# Supplementary Note: Mutational Rounds on a Nanobody Against an N-acetyltransferase

## The site and the starting design

A helix methionine, with a second methionine one turn earlier, gives this site its character: a flexible, greasy surface bordered by arginines. The target was an N-acetyltransferase and the binder a nanobody (VHH). Every structure and every binding effect described here was computed; none was measured at the bench.

Target sequence: MRQIIYNDSERMKCWAAEHYHDAAVDDDSHTLGLEVDNKLICVVLYNGFTRHACSMHIVTDGLKRWADKRFLTAAFAYPFIQLGLNRVTAFVPASNTAALMLDMRLGFQPEGRMIEALEDDDLIVLGMLRRHCKWIDERYRHGR

Starting nanobody sequence: EVQLVESGGGLVQAGGSLRLSCVASGITISNNLMAWYRQPPGNERDWVATIVKDSTYYADSVKGRFTVSRDNAKNTLYLQMNSLEPEDTATYYCWDLKSNIWGQGTLVTVSS

The two are predicted to dock like this:
């Protein structure tokens, strides 16, 4: 019933843009999707790639059923294990309490505040390091 | 200028209780999103609890044992820690979303 979608990036990007008008979707975004009964309920976007890091954006249908251990493991294994990155960065509107609480529960830590980066709001910068990621096997947390 | 000052840490035996305080100056904390984090010796900093308006949120490892609250008249955030375990040993920090300011931390040591 639950199926992780590792490809089909154009469909994933389209879905994300429909569910969050500020989604930073571009041609170079990588995607991970979650379907339940052939219906998308979550898309993770990865962009802003550097040698050691990327930005990670989670777009949902607004329900909590997407956040199970299997999907979260896949979502963090991709940047940290498959791509070998050292960090992922999240950007959250300061007024979006639900997204801030989600990121804190996932293990992101607040690092900065970008003043007036949005219309009538600030943007909070949060980070997660590979060595701190509880969603991947401990043997992969330490490395270059 | 905004300052957050934690206090109330110390040495306590397992099963005991402590109440941490975070006194804010330079900002009024009522309704602010504020959080407690902790950093165990030799480890990364972990989220503990958050309060925003009248809502509270807790990490699974402390749920049922820790309570975050605030006193607007004293401009102070509290963390009541009960049933302490040796794994709760850490430096505890408070953080305020609006100012993006951290306190300097207060050390809690739980002995067996």
């Amino acid at each position: 019933m639950r199926q992780i979608i590792y490809n089909d990036s154009e469909r994933m990007k389209c879905w994300a843009a429909e569910h969050y008008h500020d989604a930073a979707v571009d041609d170079d975004s990588h995607t991970l999707g979650l379907e339940v009964d052939n219906k998308l309920i979550c898309v993770v976007l990865y962009n802003g790639f550097t040698r050691h890091a990327c930005s990670m954006h989670i777009v949902t249908d607004g329900l909590k059923r997407w956040a199970d251990k299997r999907f979260l493991t896949a979502a963090f294994a991709y940047p940290f294990i498959q791509l070998g990155l050292n960090r992922v960065t999240a950007f959250v509107p300061a007024s979006n309490t639900a997204a801030l609480m989600l990121d804190m529960r996932l293990g992101f830590q607040p690092e900065g505040r970008m003043i007036e980066a949005l219309e009538d709001d600030d943007l909070i910068v949060l980070g997660m390091l590979r060595r701190h990621c509880k969603w991947i096997d401990e043997r992969y947390r330490h490395g270059r | 200028e905004v300052q957050l000052v934690e206090s109330g840490g110390g040495l306590v035996q397992a099963g005991g209780s402590l109440r941490l305080s975070c006194v804010a100056s330079g900002i009024t904390i009522s309704n602010n999103l504020m959080a407690w984090y902790r950093q165990p010796p030799g480890n990364e900093r972990d989220w503990v609890a958050t309060i925003v308006k009248d809502s509270t949120y807790y990490a699974d490892s402390v749920k049922g044992r820790f309570t975050v609250s605030r006193d607007n008249a004293k401009n102070t955030l509290y963390l009541q820690m009960n049933s302490l375990e040796p794994e709760d040993t850490a430096t505890y920090y408070c953080w305020d979303l609006k100012s993006n300011i951290w306190g300097q931390g207060t050390l809690v040591t739980v002995s067996s």

Numbering runs sequentially along each chain, so nanobody positions may differ from antibody schemes. The methionines are target M104 and M101. In the starting model, binder W47 packed on both and on target R105, while binder T50 and Y57 lay against M101. Binder W95 covered M104 and P110. Binder L97 sat against L100 and I124, and its backbone hydrogen-bonded to R113. At the edge, binder E44 formed a salt bridge with target R131. This design was the first baseline.

## Round 1: V52D and S99N

When V to D at position 52 and S to N at position 99 were introduced into the baseline, predicted binding was left essentially unchanged. In CDR2, V52 had only grazed target T97, whereas D52 hydrogen-bonded to it. In CDR3, position 99 had no steady contact before or after. The new polar contact was perhaps too small a gain to register by itself. The baseline stayed as it was.

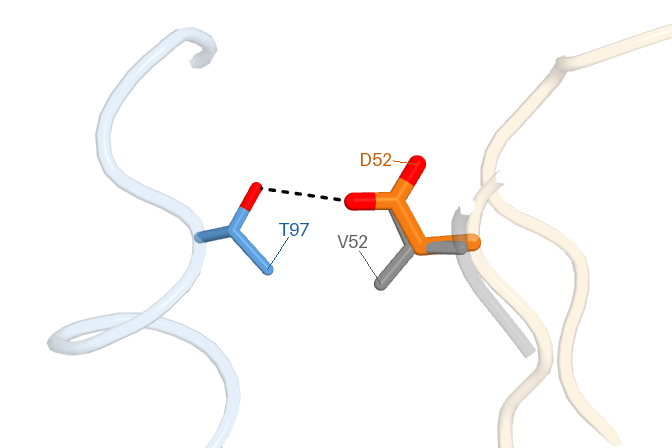
Close-up of V to D at position 52, with the old side chain gray, the new one orange and target residue T97 blue. In every panel, a dashed line is a polar contact in that particular model; the text goes by what most predictions agree on, which may be fewer bonds.

## Round 2: L97W and K98D

For the variant with L to W at position 97 and K to D at position 98, both in CDR3, we'd expect binding to be far weaker than the baseline's. L97 had packed on target L100 and I124, and K98 had lightly touched R113. The model found no dependable placement for the variant, so its new contacts could not be read. The bulk of tryptophan may have been too much for the space leucine filled, but the two mutations were not separated. Neither was kept.

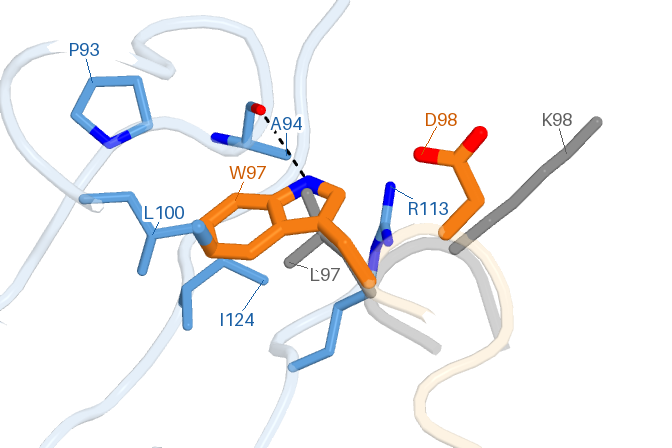
Close-up of L to W at position 97 and K to D at position 98, with target residues P93, A94, L100, R113 and I124.

## Round 3: L33Y and L97W

L to Y at position 33, in CDR1, together with L to W at position 97, was expected to weaken binding severely. L33 had made only light contact with target T97, L100 and M104; L97 held its packing on L100 and I124. Again no trustworthy pose emerged. Both mutations added size, which may have crowded the site, though the result cannot be assigned to either one. The baseline was retained.

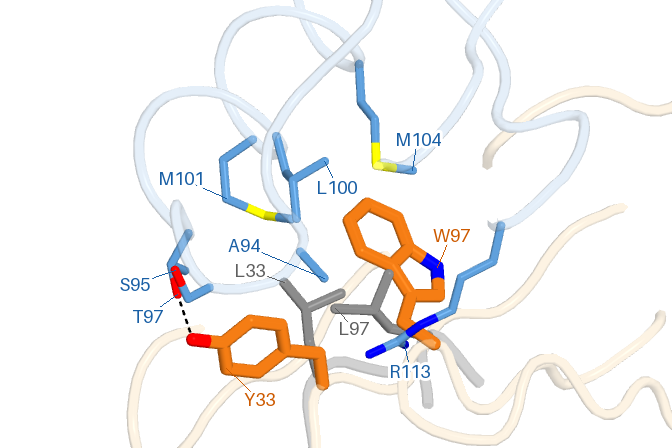
Close-up of L to Y at position 33 and L to W at position 97, with target residues including T97, L100, M101, M104 and R113.

## Round 4: T50D and Y57F

When T to D at position 50 and Y to F at position 57 were introduced into the baseline, predicted binding was greatly weakened. Both CDR2 residues had packed on target M101. The variant's placement was too uncertain to show what replaced those contacts. A charged aspartate is a poor match for a methionine surface, which may explain part of the loss, but the pair was tested only together. Both were dropped.

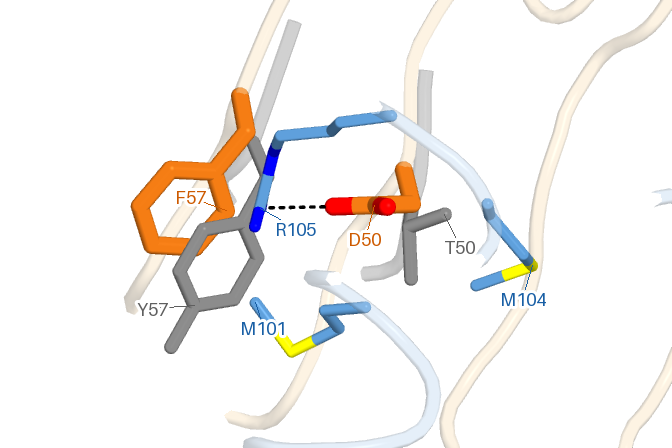
Close-up of T to D at position 50 and Y to F at position 57, with target residues M101, M104 and R105.

## Round 5: V52Y and N100Y

For the variant with V to Y at position 52 and N to Y at position 100, we'd expect binding to be on par with the baseline's. Y52 packed on target T97, which V52 had only brushed. N100 had packed on G112; Y100 reached P110, R113 and I124 as well, and its side chain hydrogen-bonded to the backbone of E111 and G112. The contacts do not explain why so much added interface brought no predicted gain. The baseline did not change.

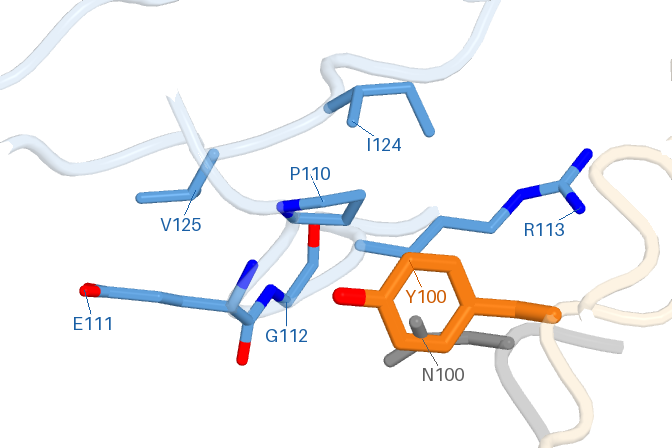
Close-up of N to Y at position 100, with target residues P110, E111, G112, R113, I124 and V125.

## Round 6: L33F and V52D

L to F at position 33 with V to D at position 52 was expected to improve binding greatly. F33 packed on target T97, L100, M101 and M104, where L33 had made only light contact. D52 hydrogen-bonded to T97, as it had in the first round. Nearby, the Y37 side chain gained a hydrogen bond to the backbone of F108. The larger aromatic face of F33 probably contributed much of the gain, since D52 had brought no clear benefit alongside S99N, but L33F was not tested alone. Both mutations were carried forward in a new baseline.

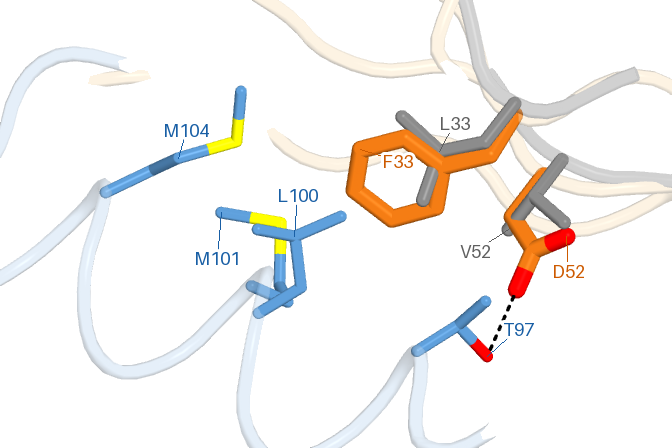
Close-up of L to F at position 33 and V to D at position 52, with target residues T97, L100, M101 and M104.

## Round 7: W95F and N100K

When W to F at position 95 and N to K at position 100 were introduced into the baseline, predicted binding was weakened. W95 had packed on target L100, M104 and P110; F95 only skimmed Q109 and P110. K100 exchanged packing on G112 and R113 for a side-chain hydrogen bond to the backbone of E111. The whole binder also shifted, and F33 lost T97 and M101. The smaller ring at 95 probably covered less of the surface, although K100 may have shared in the loss. The F33, D52 baseline remained.

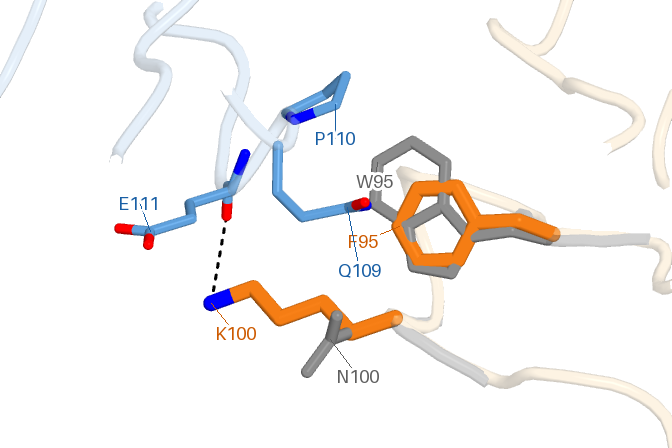
Close-up of W to F at position 95 and N to K at position 100, with the old binder laid onto the new pose and target residues Q109, P110 and E111.

## Round 8: F33N and L97G

For the variant with F to N at position 33 and L to G at position 97, we'd expect binding to be far weaker than the baseline's. F33 had covered T97, L100 and both target methionines, and L97 had packed on L100 and I124. With both replaced, the model could not place the binder reliably. Losing two greasy side chains at once likely stripped away much of the nonpolar contact, though their shares are unknown. Neither mutation was adopted.

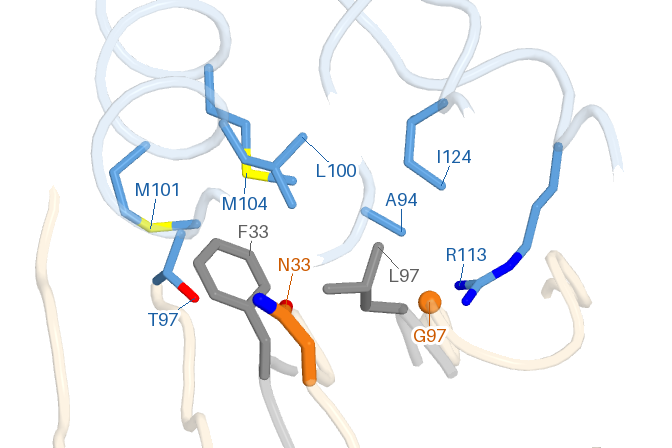
Close-up of F to N at position 33 and L to G at position 97, with target residues including T97, L100, M101, M104 and I124.

## Round 9: Y58L and N100P

Y to L at position 58 with N to P at position 100 was expected to improve binding. Position 58, in CDR2, made only slight contact with target R105 before and after. N100 had packed on G112 and R113; P100 kept only R113. The contacts therefore do not account for the gain. Proline's rigidity may have helped hold the CDR3 loop, but the two mutations were not separated. Both joined the baseline.

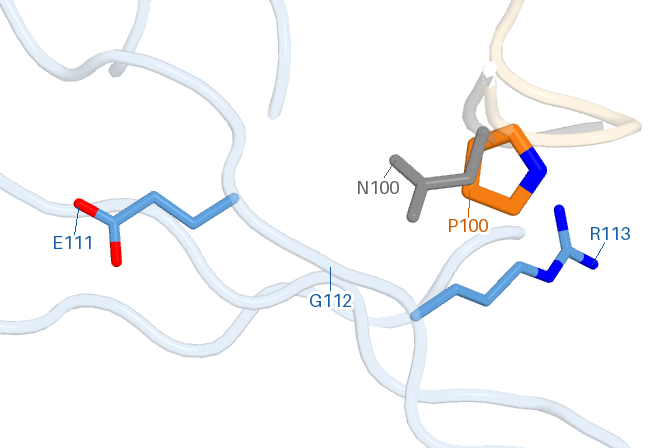
Close-up of N to P at position 100, with target residues E111, G112 and R113.

## Round 10: L58I and P100R

When L to I at position 58 and P to R at position 100 were introduced into the baseline, predicted binding was greatly weakened. I58 touched M101 lightly instead of R105. P100 had packed on R113; R100 instead packed on E111 and hydrogen-bonded to its backbone. The binder shifted, and F33 lost T97, M101 and M104. A positive charge near target R113 may have been unwelcome, which would also fit the K100 result. The baseline kept L58 and P100.

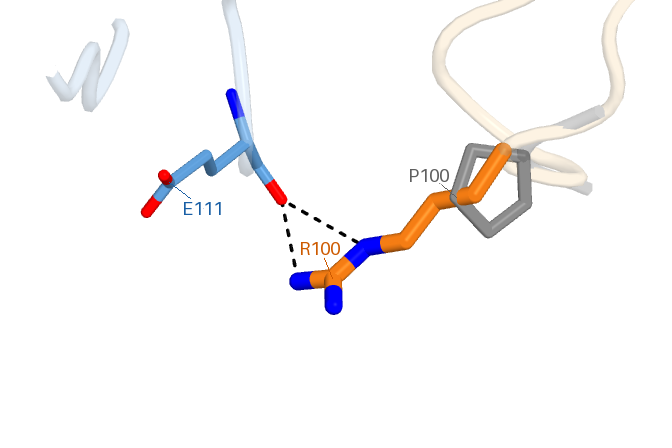
Close-up of P to R at position 100, with the old binder laid onto the new pose and target residue E111.

## Round 11: A35K and Y57G

For the variant with A to K at position 35 and Y to G at position 57, we'd expect binding to be far weaker than the baseline's. A35, in CDR1, had packed on target M104, and Y57 on M101. No reliable arrangement was predicted for the variant. A long, charged lysine probably suited the methionine surface poorly, while glycine removed the Y57 side chain altogether; either could have done the damage. Both were set aside.

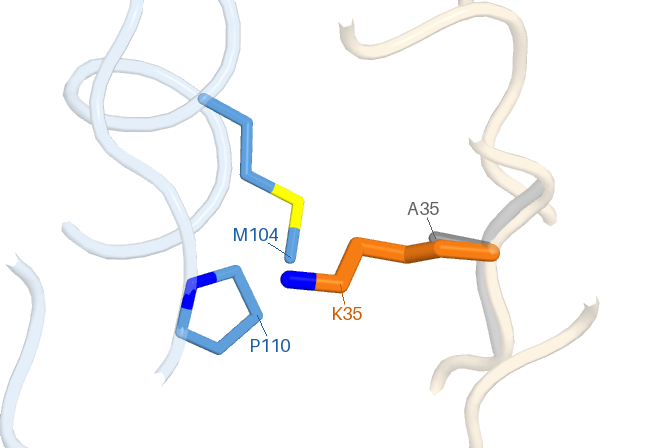
Close-up of A to K at position 35, with the variant laid onto the earlier design's pose and target residues M104 and P110.

## Round 12: F33I and L58Y

F to I at position 33 with L to Y at position 58 was expected to weaken binding severely. I33 only grazed T97 and L100, losing the packing F33 had made on both and on M101 and M104. Y58 regained a backbone hydrogen bond to R105, but Y37 lost its bond to the backbone of F108. Isoleucine, lacking an aromatic ring, probably covered too little of the helix, though L58Y may have contributed. The baseline was unchanged.

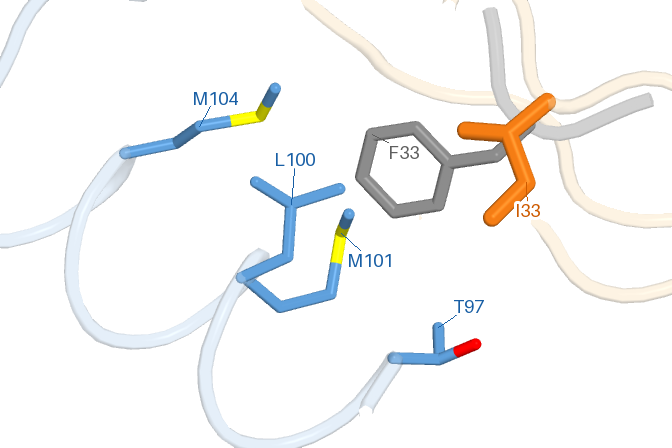
Close-up of F to I at position 33, with target residues T97, L100, M101 and M104.

## Round 13: F33L and L97F

When F to L at position 33 and L to F at position 97 were introduced into the baseline, predicted binding was greatly weakened. L33 retained only a light touch on L100. F97 packed on M104, P110 and I124 and kept its backbone hydrogen bond to R113, but lost L100. W95 also lost L100 and M104. The aromatic ring was apparently more useful at 33 than at 97, though the paired mutations leave this uncertain. F33 and L97 stayed.

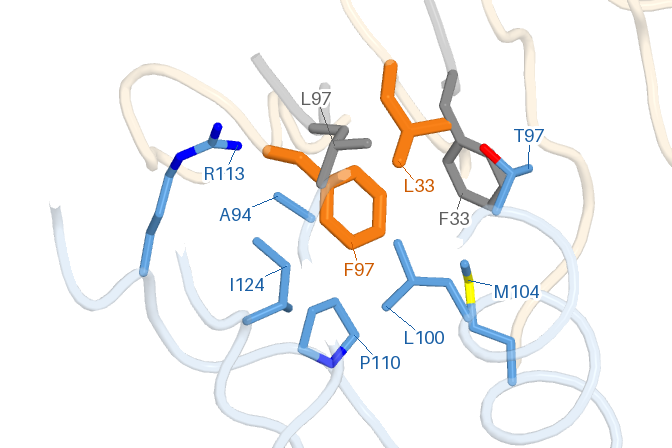
Close-up of F to L at position 33 and L to F at position 97, with target residues including T97, L100, M104, P110 and I124.

## Round 14: D52G and L58I

For the variant with D to G at position 52 and L to I at position 58, we'd expect binding to be weaker than the baseline's. G52 had no side chain with which to keep the hydrogen bond to T97, and I58 lost even the slight contact L58 had made with R105. The missing polar contact is a likely cause, but L58I could also have mattered. D52 and L58 were retained.

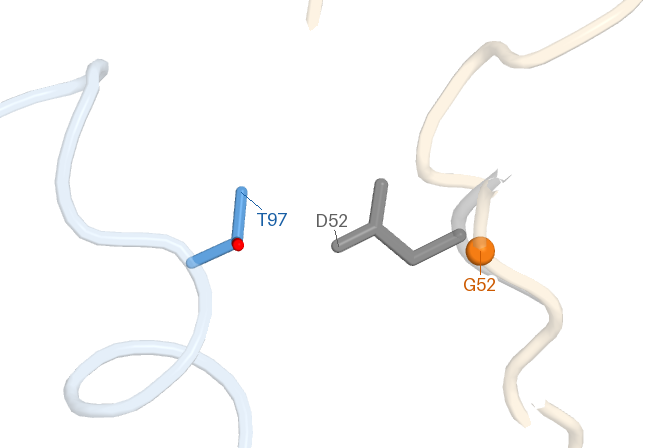
Close-up of D to G at position 52, with target residue T97.

## Round 15: D52G and L97H

D to G at position 52 with L to H at position 97 was expected to weaken binding severely. The D52 hydrogen bond to T97 was lost again. H97 kept L97's packing and backbone hydrogen bond, and its side chain added a hydrogen bond to the backbone of A94. Placing a polar ring in a greasy contact may have cost more than that bond returned, but the pairing leaves this open. The baseline stood.

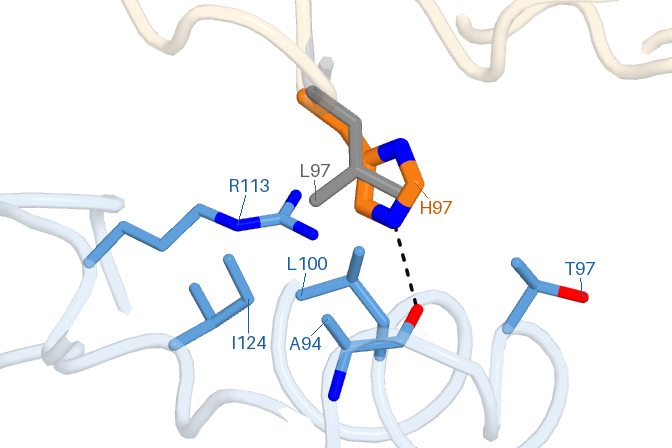
Close-up of L to H at position 97, with target residues A94, T97, L100, R113 and I124.

## The final design

The best design was the baseline set in round 9, carrying F33, D52, L58 and P100. Its binding was predicted to be far stronger than the starting nanobody's, with a confidently modelled interface.

Final nanobody sequence: EVQLVESGGGLVQAGGSLRLSCVASGITISNNFMAWYRQPPGNERDWVATIDKDSTYLADSVKGRFTVSRDNAKNTLYLQMNSLEPEDTATYYCWDLKSPIWGQGTLVTVSS

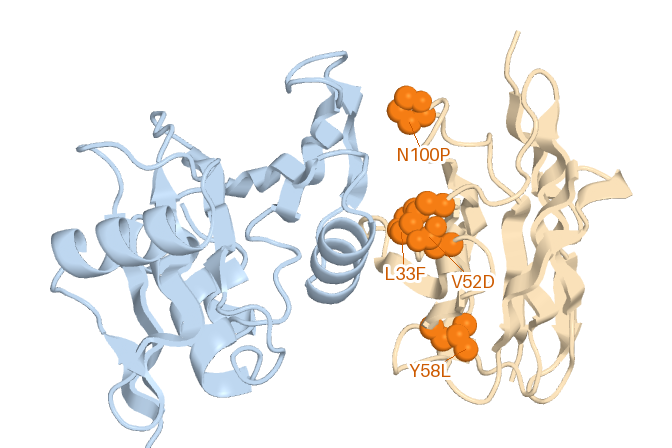
The whole final complex, with the target pale blue, the binder pale orange and the side chains that differ from the start shown as orange spheres.

## What this target wants from a binder

The predictions favor a broad nonpolar surface against target L100, M101 and M104. Position 33 is its center, and phenylalanine was the preferred side chain: leucine and isoleucine touched the helix only lightly, and the tyrosine and asparagine variants also fared poorly, though always with a second mutation. W95 and W47 extend this surface, and W95F came with a loss. A35, T50 and Y57 are best left alone, with charge avoided at 35 and 50.

Leucine is the safest choice at position 97, between L100 and I124. Tryptophan, glycine, phenylalanine and histidine all appeared in much weaker variants, but none was tested alone. At position 52, aspartate offers a hydrogen bond to T97; its value seemed to emerge alongside F33, and both variants that removed it were predicted to be weaker.

Near R113, the predictions favor proline at position 100 and caution against lysine or arginine. L58 accompanied P100 in the improved design, so its own contribution remains unclear. At the edge, E44 is worth keeping for its modelled salt bridge with R131, although no mutation tested it.